# Designing a minibinder against an ImmA/IrrE metallo-endopeptidase

The target is an ImmA/IrrE family metallo-endopeptidase from Bacilli, or possibly one domain of it. The site is mostly helical, with adjoining loops, and mixes hydrophobic side chains with charged ones.

Target sequence: MTIQKLIKETVDRIYSAFEIPRHQPINLDEFLNTLNIQLHESEELIYEGKIEKDYNDNTIITIKYNHNEGRRRFTIAHELGHYFLHFNDEDKEFKDSVFYRSLEYNDEEIEANEFAANLLMPEEEYKVFAENNAYNQESNTYDIEKIAEYFIVSRQAAIYRGKNLNVFR

The starting design, a 67-residue minibinder, meets this site with two helices.

Starting sequence: MSFKFDAEDGTDERFQRAMAAIMAALRAARGLPPEEREPTLPEVLKALRELVRKTLEYLRRQEREEQ

Modelled complex:
Amino acid sequence: MTIQKLIKETVDRIYSAFEIPRHQPINLDEFLNTLNIQLHESEELIYEGKIEKDYNDNTIITIKYNHNEGRRRFTIAHELGHYFLHFNDEDKEFKDSVFYRSLEYNDEEIEANEFAANLLMPEEEYKVFAENNAYNQESNTYDIEKIAEYFIVSRQAAIYRGKNLNVFR
Amino acid sequence: MSFKFDAEDGTDERFQRAMAAIMAALRAARGLPPEEREPTLPEVLKALRELVRKTLEYLRRQEREEQ
Repeated sequence: MTIQKLIKETVDRIYSAFEIPRHQPINLDEFLNTLNIQLHESEELIYEGKIEKDYNDNTIITIKYNHNEGRRRFTIAHELGHYFLHFNDEDKEFKDSVFYRSLEYNDEEIEANEFAANLLMPEEEYKVFAENNAYNQESNTYDIEKIAEYFIVSRQAAIYRGKNLNVFR
Repeated sequence: MSFKFDAEDGTDERFQRAMAAIMAALRAARGLPPEEREPTLPEVLKALRELVRKTLEYLRRQEREEQ
């Protein structure tokens, strides 16, 4: 079993157990509420995001505010990746430093991105939508904007997903 | 939770069995009032995250050793 397979299967099991609809973009606000996770957004956060426990043992995710909904959704999903894959409740907090990503490679950040990609753009739904709705046979190209609109993600996130899934011919 | 490696089962099969048990517990926990839940939703989520985190750490070690 590979790390990518572990992450994909974890997300697929979450979708099934929480009965998350797969033929529409995931409702992150509803999912956070189901997990009993509070979301805070701050323009002043020096980290991309963080996860912490408060005095009452409530889980809080704080993210840097972003006007772009696709980027906002990816940031939330990325922190959920840390929540499911990396966060140990005994540590009280986990910080995701933007500074580290600009300076160093980090395995946990790659894994959180893989989790986010699977959560926002499930493999099967991405492949079906790209083939049936975004592929232009005459140019042998894919309409990236249409894919990004469908999943409510950035153009860059849609491109990376397609490359990682080997969708683009 | 302790992984038992006394069979020829792969890590995938042990992971799938543990995950299936956790998902069944998760579905049960979602459907019950708090006083009837055992384990509770927070407890099941913690077990899920521990299984995934420990399996992930194992796989990273395996990949480094194959280098």

All structures and effects described here come from computation, and none is measured by experiment. Each candidate adds mutations to the incumbent, the best design so far, and is compared with it. Residues belong to the binder unless marked as the target's.

## Candidate 1

Problem: What follows from Gln16 to Tyr and Arg49 to Met?

Solution: Predicted affinity is far lower, so the starting design stays. Tyr16 loses glutamine's hydrogen bonds to target Glu9 and Arg13. Met49 still lies against target Tyr83 and Phe84, but lacks arginine's hydrogen bonds to the target backbone and its salt bridge to target Asp89. The binder also shifts.

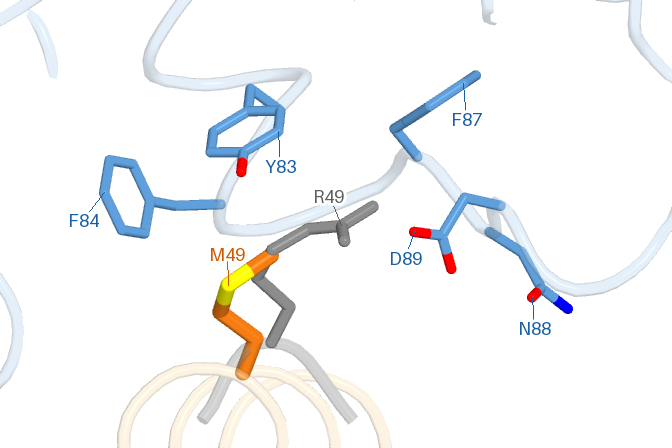
Arg49 to Met is shown near target Tyr83, Phe84 and Asp89, with the old side chain gray, the new orange and target residues blue. The close-ups each come from a single predicted structure, whose polar contacts are dashed; a bond that most other predictions lack is treated as absent in the text.

## Candidate 2

Problem: How do Met23 to Leu, Lys46 to Phe and Val52 to Leu fare?

Solution: Predicted affinity is about the same, and the incumbent stays. Leu23 keeps contact with target Arg13, Phe46 meets target Asp89, and Leu52 reaches beyond target Thr10 to target Phe84 and Leu85. The added contacts bring no evident net benefit.

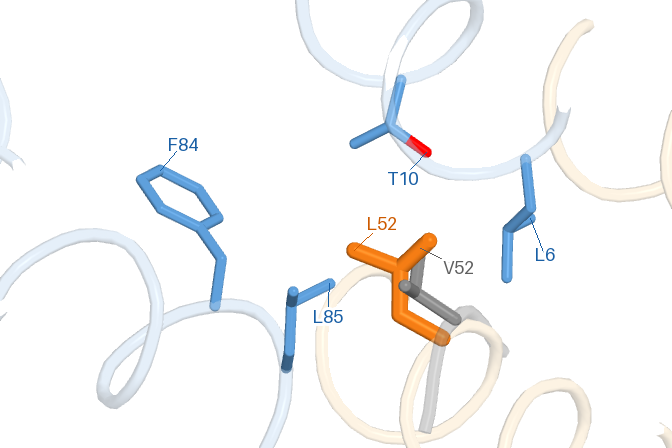
Val52 to Leu appears beside target Thr10, Phe84 and Leu85.

## Candidate 3

Problem: What about Arg14 to Glu, Leu26 to Ile and Leu45 to Ile?

Solution: The modelled interface improves, making this the incumbent. In the second helix, Ile45 keeps target Leu35 and adds target Phe18 and Tyr83. Ile26 retains target Ala17 and Phe18, while position 14 stays off the interface. The new packing against aromatic rings may help, though no mutation is isolated.

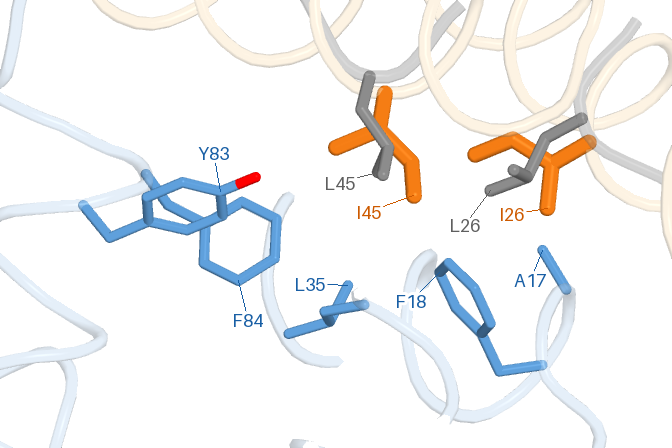
Leu45 to Ile and Leu26 to Ile are drawn with target Ala17, Phe18, Leu35 and Tyr83.

## Candidate 4

Problem: What do Lys46 to Pro and Val52 to Thr do?

Solution: They are expected to reduce affinity and are dropped. Thr52 keeps target Thr10 and adds target Leu6, but the binder moves and Phe15 leaves target Met1 and Leu6. Lys46 only grazes the target, so proline may act by disturbing the helix.

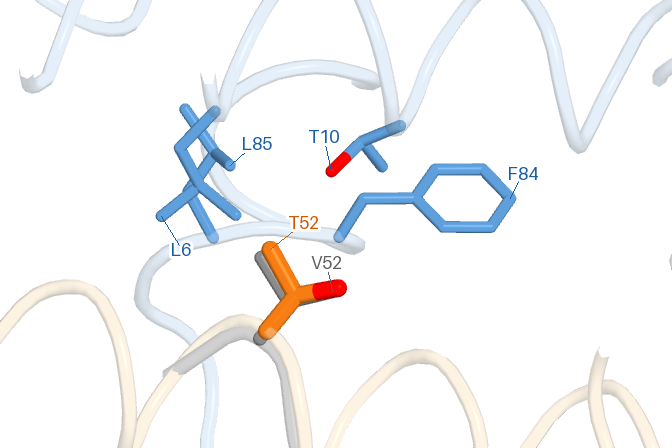
Val52 to Thr is shown with target Leu6 and Thr10.

## Candidate 5

Problem: What comes of Arg30 to Gln and Arg60 to Tyr?

Solution: The modelled interface deteriorates, and the incumbent holds. Gln30 gives up a hydrogen bond to the backbone of target Phe18 and a salt bridge to target Glu19. Tyr60 trades the bridge to target Glu111 for contact with target Ile3 and Asp107. Losing these charge pairs probably matters.

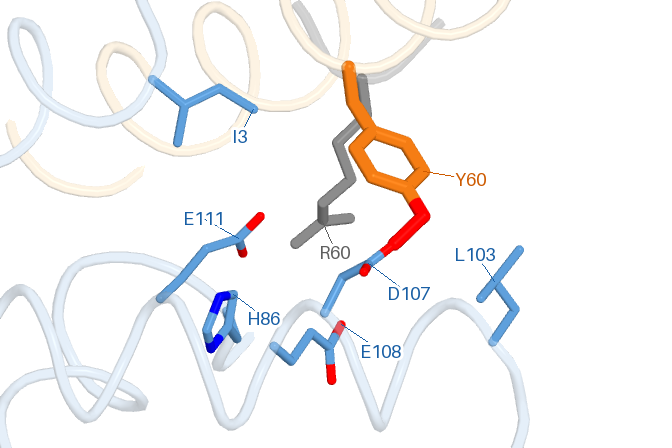
Arg60 to Tyr appears near target Ile3, Asp107 and Glu111.

## Candidate 6

Problem: How does the design respond to Met23 to Val and Thr55 to Val?

Solution: Predicted affinity is higher, and both mutations carry forward. Val23 keeps target Arg13 and Ala17 and adds target Ser16, whose backbone now accepts a hydrogen bond from Arg27. Val55 replaces a hydroxyl with a methyl beside target Leu6, plausibly suiting that hydrophobic neighbor. Either could contribute.

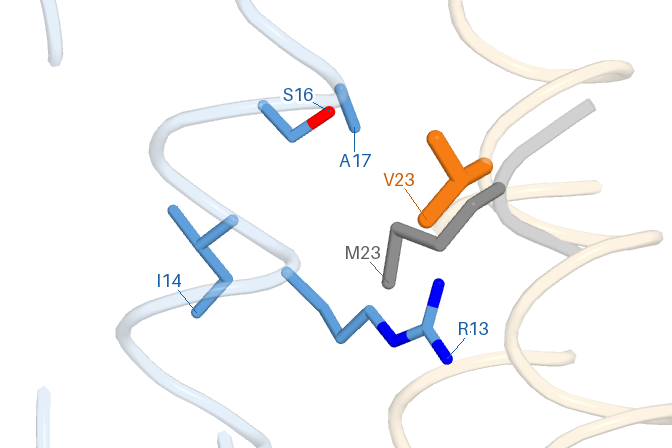
Met23 to Val is drawn beside target Arg13, Ser16 and Ala17.

## Candidate 7

Problem: What happens with Phe15 to Val and Leu59 to Gln?

Solution: The modelled interface deteriorates sharply, so neither is kept. Both positions lose target Leu6. Gln59 gains a hydrogen bond to the backbone of target Met1, apparently too little to replace the hydrophobic packing.

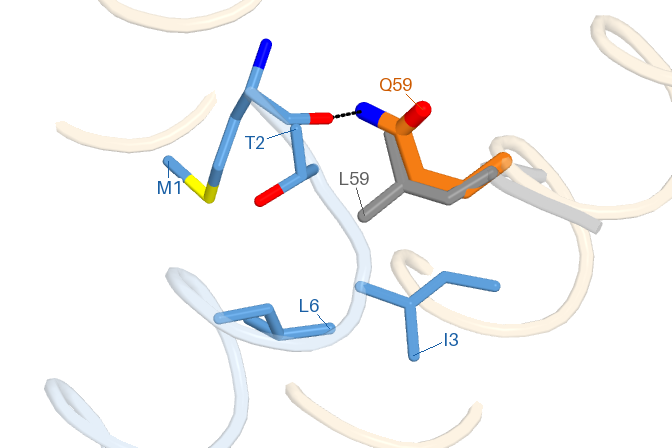
Leu59 to Gln is shown with target Met1, Ile3 and Leu6.

## Candidate 8

Problem: How do Phe15 to Asn, Leu48 to Ala and Leu59 to Val fare?

Solution: Predicted affinity is much lower, and the incumbent remains. Asn15 loses target Met1 and Leu6, Ala48 loses target Phe84, and Val59 retains only target Ile3. The smaller side chains probably leave hydrophobic surface uncovered.

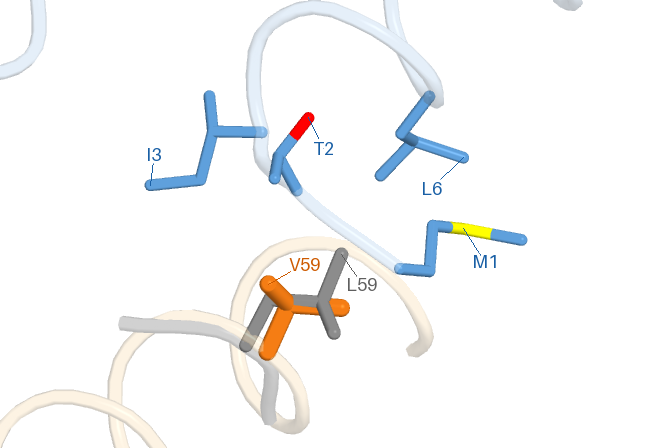
Leu59 to Val appears with target Met1, Ile3 and Leu6.

## Candidate 9

Problem: What results from Arg49 to Ile and Leu59 to Met?

Solution: The pair is expected to reduce affinity greatly and is discarded. Met59 keeps leucine's partners and adds target Thr2. Ile49 preserves packing but loses the bridge to target Asp89 and the hydrogen bonds to the backbone of target Tyr83 and Phe87, making it the likelier cause.

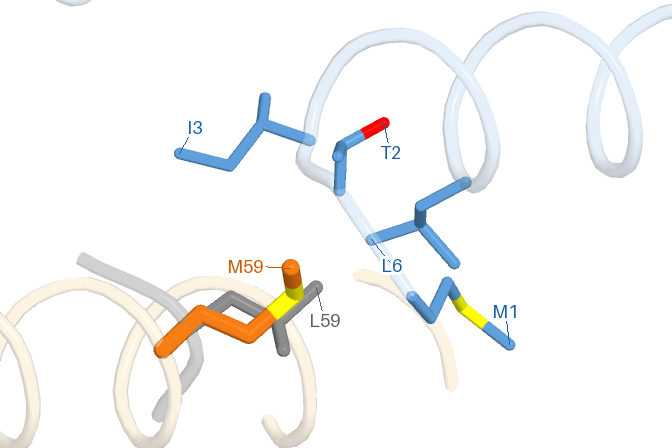
Leu59 to Met is drawn near target Met1, Thr2, Ile3 and Leu6.

## Candidate 10

Problem: What is the effect of Ile26 to Gln and Arg49 to Phe?

Solution: The modelled interface deteriorates severely, leaving the incumbent in place. Gln26 loses target Ala17 and Phe18. With the binder displaced, Phe49 lies against target Thr10, Ile14 and Phe84, but its ring cannot supply arginine's polar bonds.

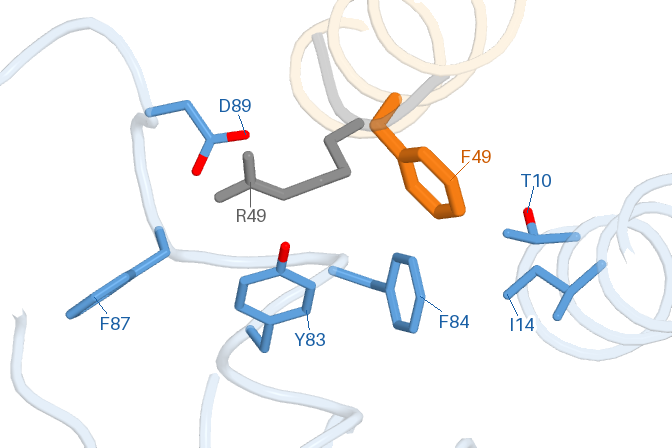
Arg49 to Phe is shown among target Thr10, Ile14, Phe84 and Asp89.

## Candidate 11

Problem: What about Ala20 to Trp, Val23 to Trp and Lys46 to Tyr?

Solution: Predicted affinity is far lower, and none is retained. Tyr46 meets target Asp89, but neither tryptophan settles against the target, and valine's packing at target Arg13, Ser16 and Ala17 disappears. The binder shifts, suggesting the rings are too bulky here.

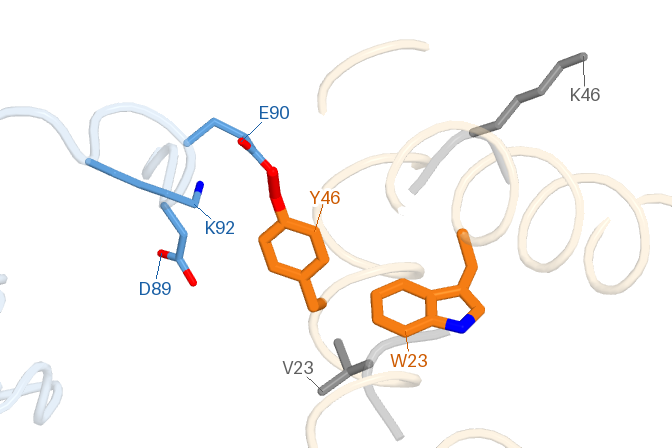
Val23 to Trp and Lys46 to Tyr appear with target Asp89, Glu90 and Lys92, the old binder overlaid on the new pose.

## Candidate 12

Problem: What do Phe15 to Pro, Leu56 to Trp and Arg60 to His do?

Solution: They are expected to reduce affinity substantially and are dropped. Trp56 and His60 form hydrogen bonds with target Glu111, but the salt bridge goes, positions 15 and 56 leave target Leu6, and the binder moves. Proline may also distort the first helix.

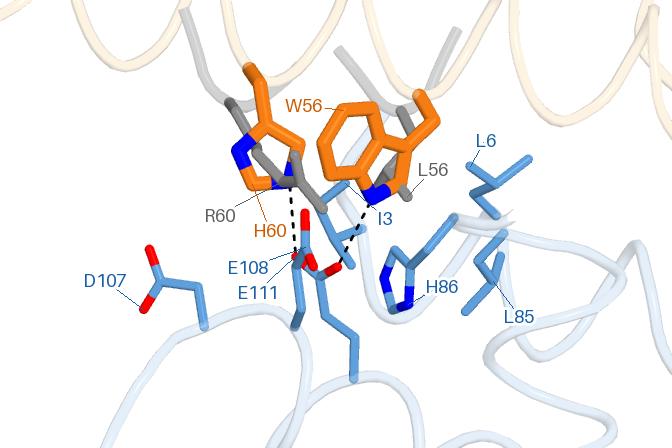
Leu56 to Trp and Arg60 to His are drawn with target Ile3, Leu6, His86 and Glu111.

## Candidate 13

Problem: What follows from Ala20 to Gly and Arg27 to Ile?

Solution: The modelled interface is about as good as before, so the incumbent stays. Position 20 still only brushes target Arg13. Ile27 keeps target Ala17 but loses the hydrogen bonds to target Ser16, which therefore seem dispensable.

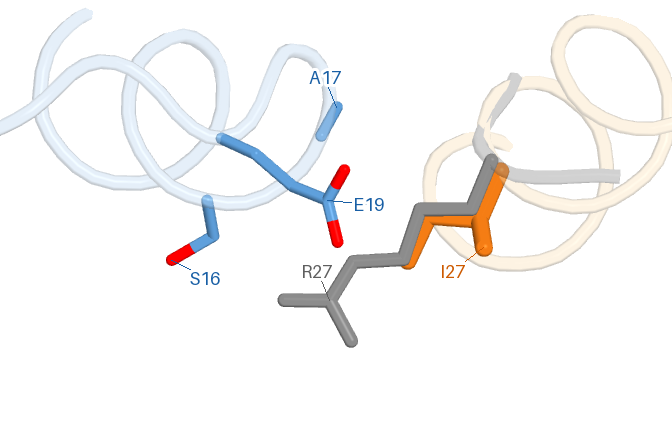
Arg27 to Ile is shown beside target Ser16, Ala17 and Glu19.

## Candidate 14

Problem: How do Leu41 to Asp and Arg60 to Lys fare?

Solution: Predicted affinity is much lower, and both are discarded. Lys60 preserves the bridge to target Glu111, Asp41 loses faint contacts with target Phe18 and Thr34, and Arg30 loses its bridge to target Glu19. These changes hardly explain so large an effect, though a charge near hydrophobic surface may be costly.

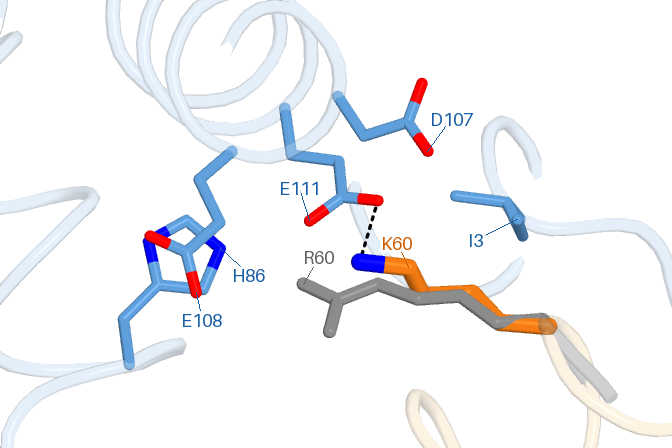
Arg60 to Lys appears near target Ile3, His86 and Glu111.

## Candidate 15

Problem: What comes of Leu41 to Thr, Arg53 to Ala and Leu59 to Phe?

Solution: The modelled interface deteriorates greatly, and the incumbent holds. In the incumbent, Arg53 rests against target His86 and Asn88, and Leu59 against target Met1, Ile3 and Leu6. The candidate cannot be placed reliably, so its contacts offer no explanation.

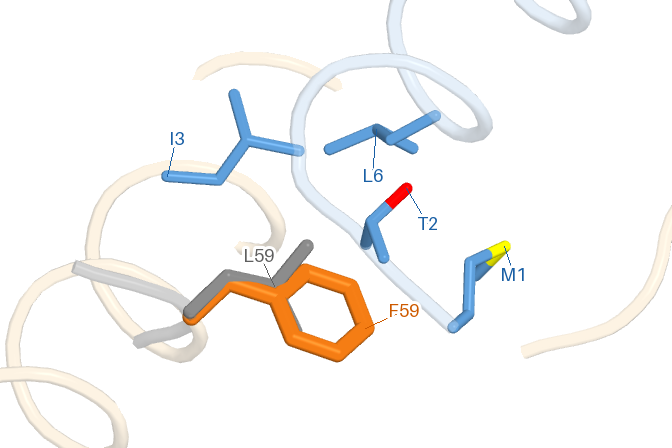
Leu59 to Phe is drawn with target Met1, Ile3 and Leu6.

## Candidate 16

Problem: What happens with Arg27 to Leu, Ile45 to Val and Glu63 to Leu?

Solution: Predicted affinity is essentially unchanged, and none carries forward. Leu27 loses the bonds to target Ser16 but touches target Ala17 and Glu19. Val45 exchanges target Phe18 and Tyr83 for target Leu35, and Leu63 keeps target Ile3. These positions appear tolerant.

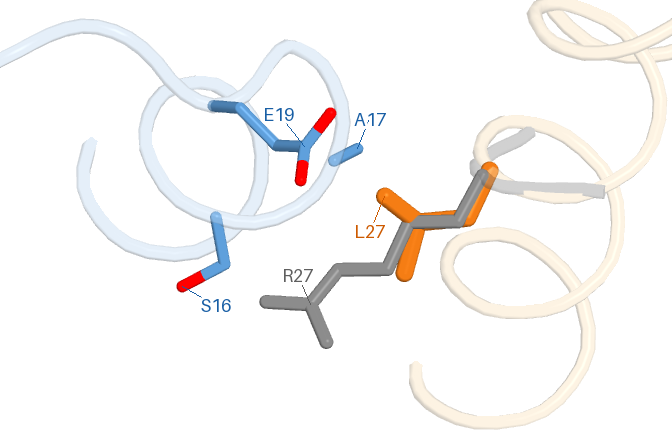
Arg27 to Leu is shown with target Ser16, Ala17 and Glu19.

## Candidate 17

Problem: What results from Arg30 to His and Leu56 to Tyr?

Solution: Predicted affinity is lower, so the incumbent remains. His30 loses the backbone bond to target Phe18 and the bridge to target Glu19. Tyr56 gains hydrogen bonds to target His86 and Glu111 but leaves target Leu6. The new bonds apparently fail to offset the losses.

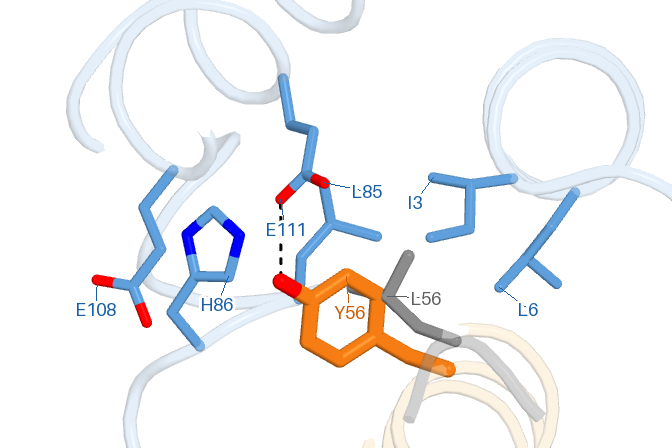
Leu56 to Tyr appears among target Ile3, Leu6, His86 and Glu111.

## Candidate 18

Problem: What about Met1 to Leu, Gln16 to Asn and Thr40 to Arg?

Solution: The combination is expected to enhance affinity and becomes the incumbent. Positions 1 and 40 make no lasting target contact before or after, and the shorter Asn16 loses a hydrogen bond to target Arg13. Arg30 gains one to the backbone of target Ala17, but the contacts do not clearly explain the improvement.

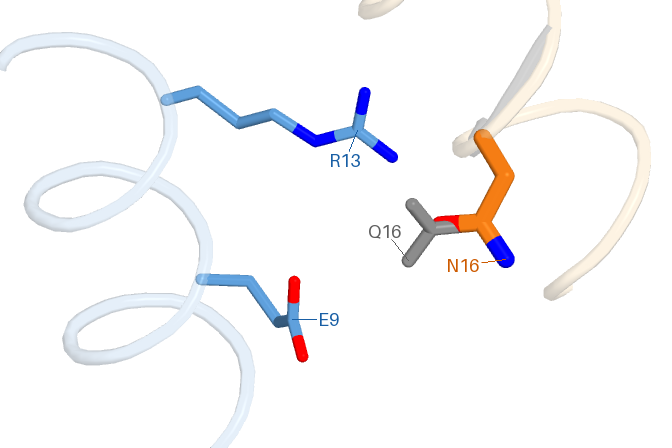
Gln16 to Asn is drawn beside target Glu9 and Arg13.

## Candidate 19

Problem: What do Val23 to Ala, Ile45 to Leu and Leu48 to Arg do?

Solution: The modelled interface deteriorates sharply, and all are dropped. Ala23 loses most of valine's packing, while Leu45 keeps target Phe18 and adds target Leu35. Arg48 only skims target Phe84 and its neighbors, probably placing charge where a hydrophobic side chain fits better.

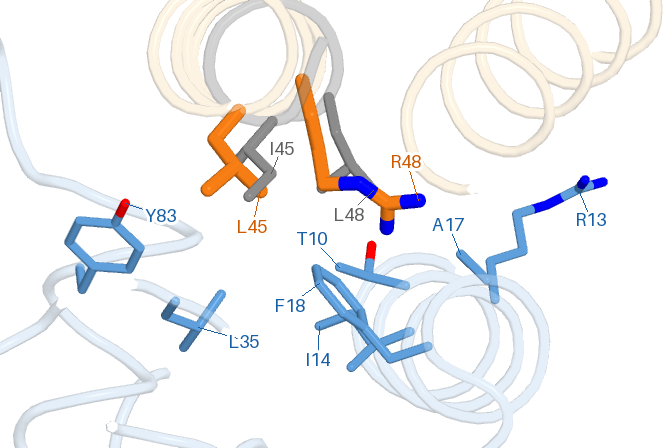
Ile45 to Leu and Leu48 to Arg are shown with target Thr10, Arg13, Ile14, Phe18 and Leu35.

## The resulting design

Candidate 18 is the best overall, with far higher predicted affinity than the start and a confidently modelled interface. It combines the mutations of candidates 3, 6 and 18.

Final sequence: LSFKFDAEDGTDEEFNRAMAAIVAAIRAARGLPPEEREPRLPEVIKALRELVRKVLEYLRRQEREEQ

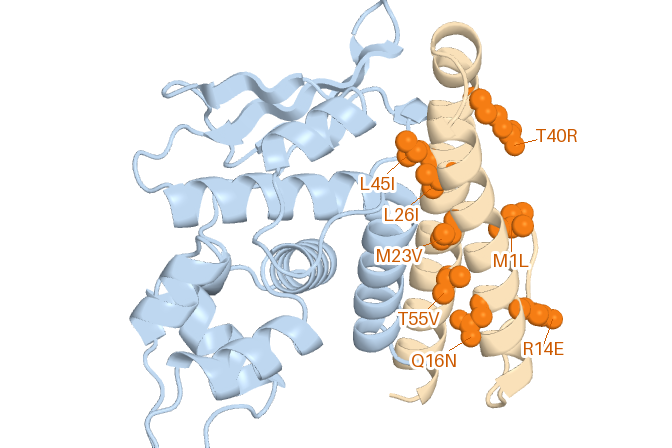
The whole complex shows the target in pale blue and the binder in pale orange, with side chains that differ from the start as orange spheres.

## What does this target want from a binder?

The predictions favor hydrophobic cover over target Met1, Ile3 and Leu6, supplied by Phe15, Val55, Leu56 and Leu59. They also favor compact Val23 near target Ala17, aliphatic side chains at 26 and 45 around target Phe18, and Leu48 against target Phe84.

Around this packing, they favor arginines: Arg49 with target Asp89, Arg30 with target Glu19 and Arg60 with target Glu111. Arg49 and Arg30 also form hydrogen bonds to the target backbone. Positions 27 and 63 appear more permissive.

Because mutations come in groups, these preferences are inferences. The predictions argue against replacing Arg30 or Arg49, shrinking the hydrophobic side chains at 15, 48 and 59 or making them polar, crowding positions 20 and 23 with large rings, making Leu41 polar, and putting proline within the helices.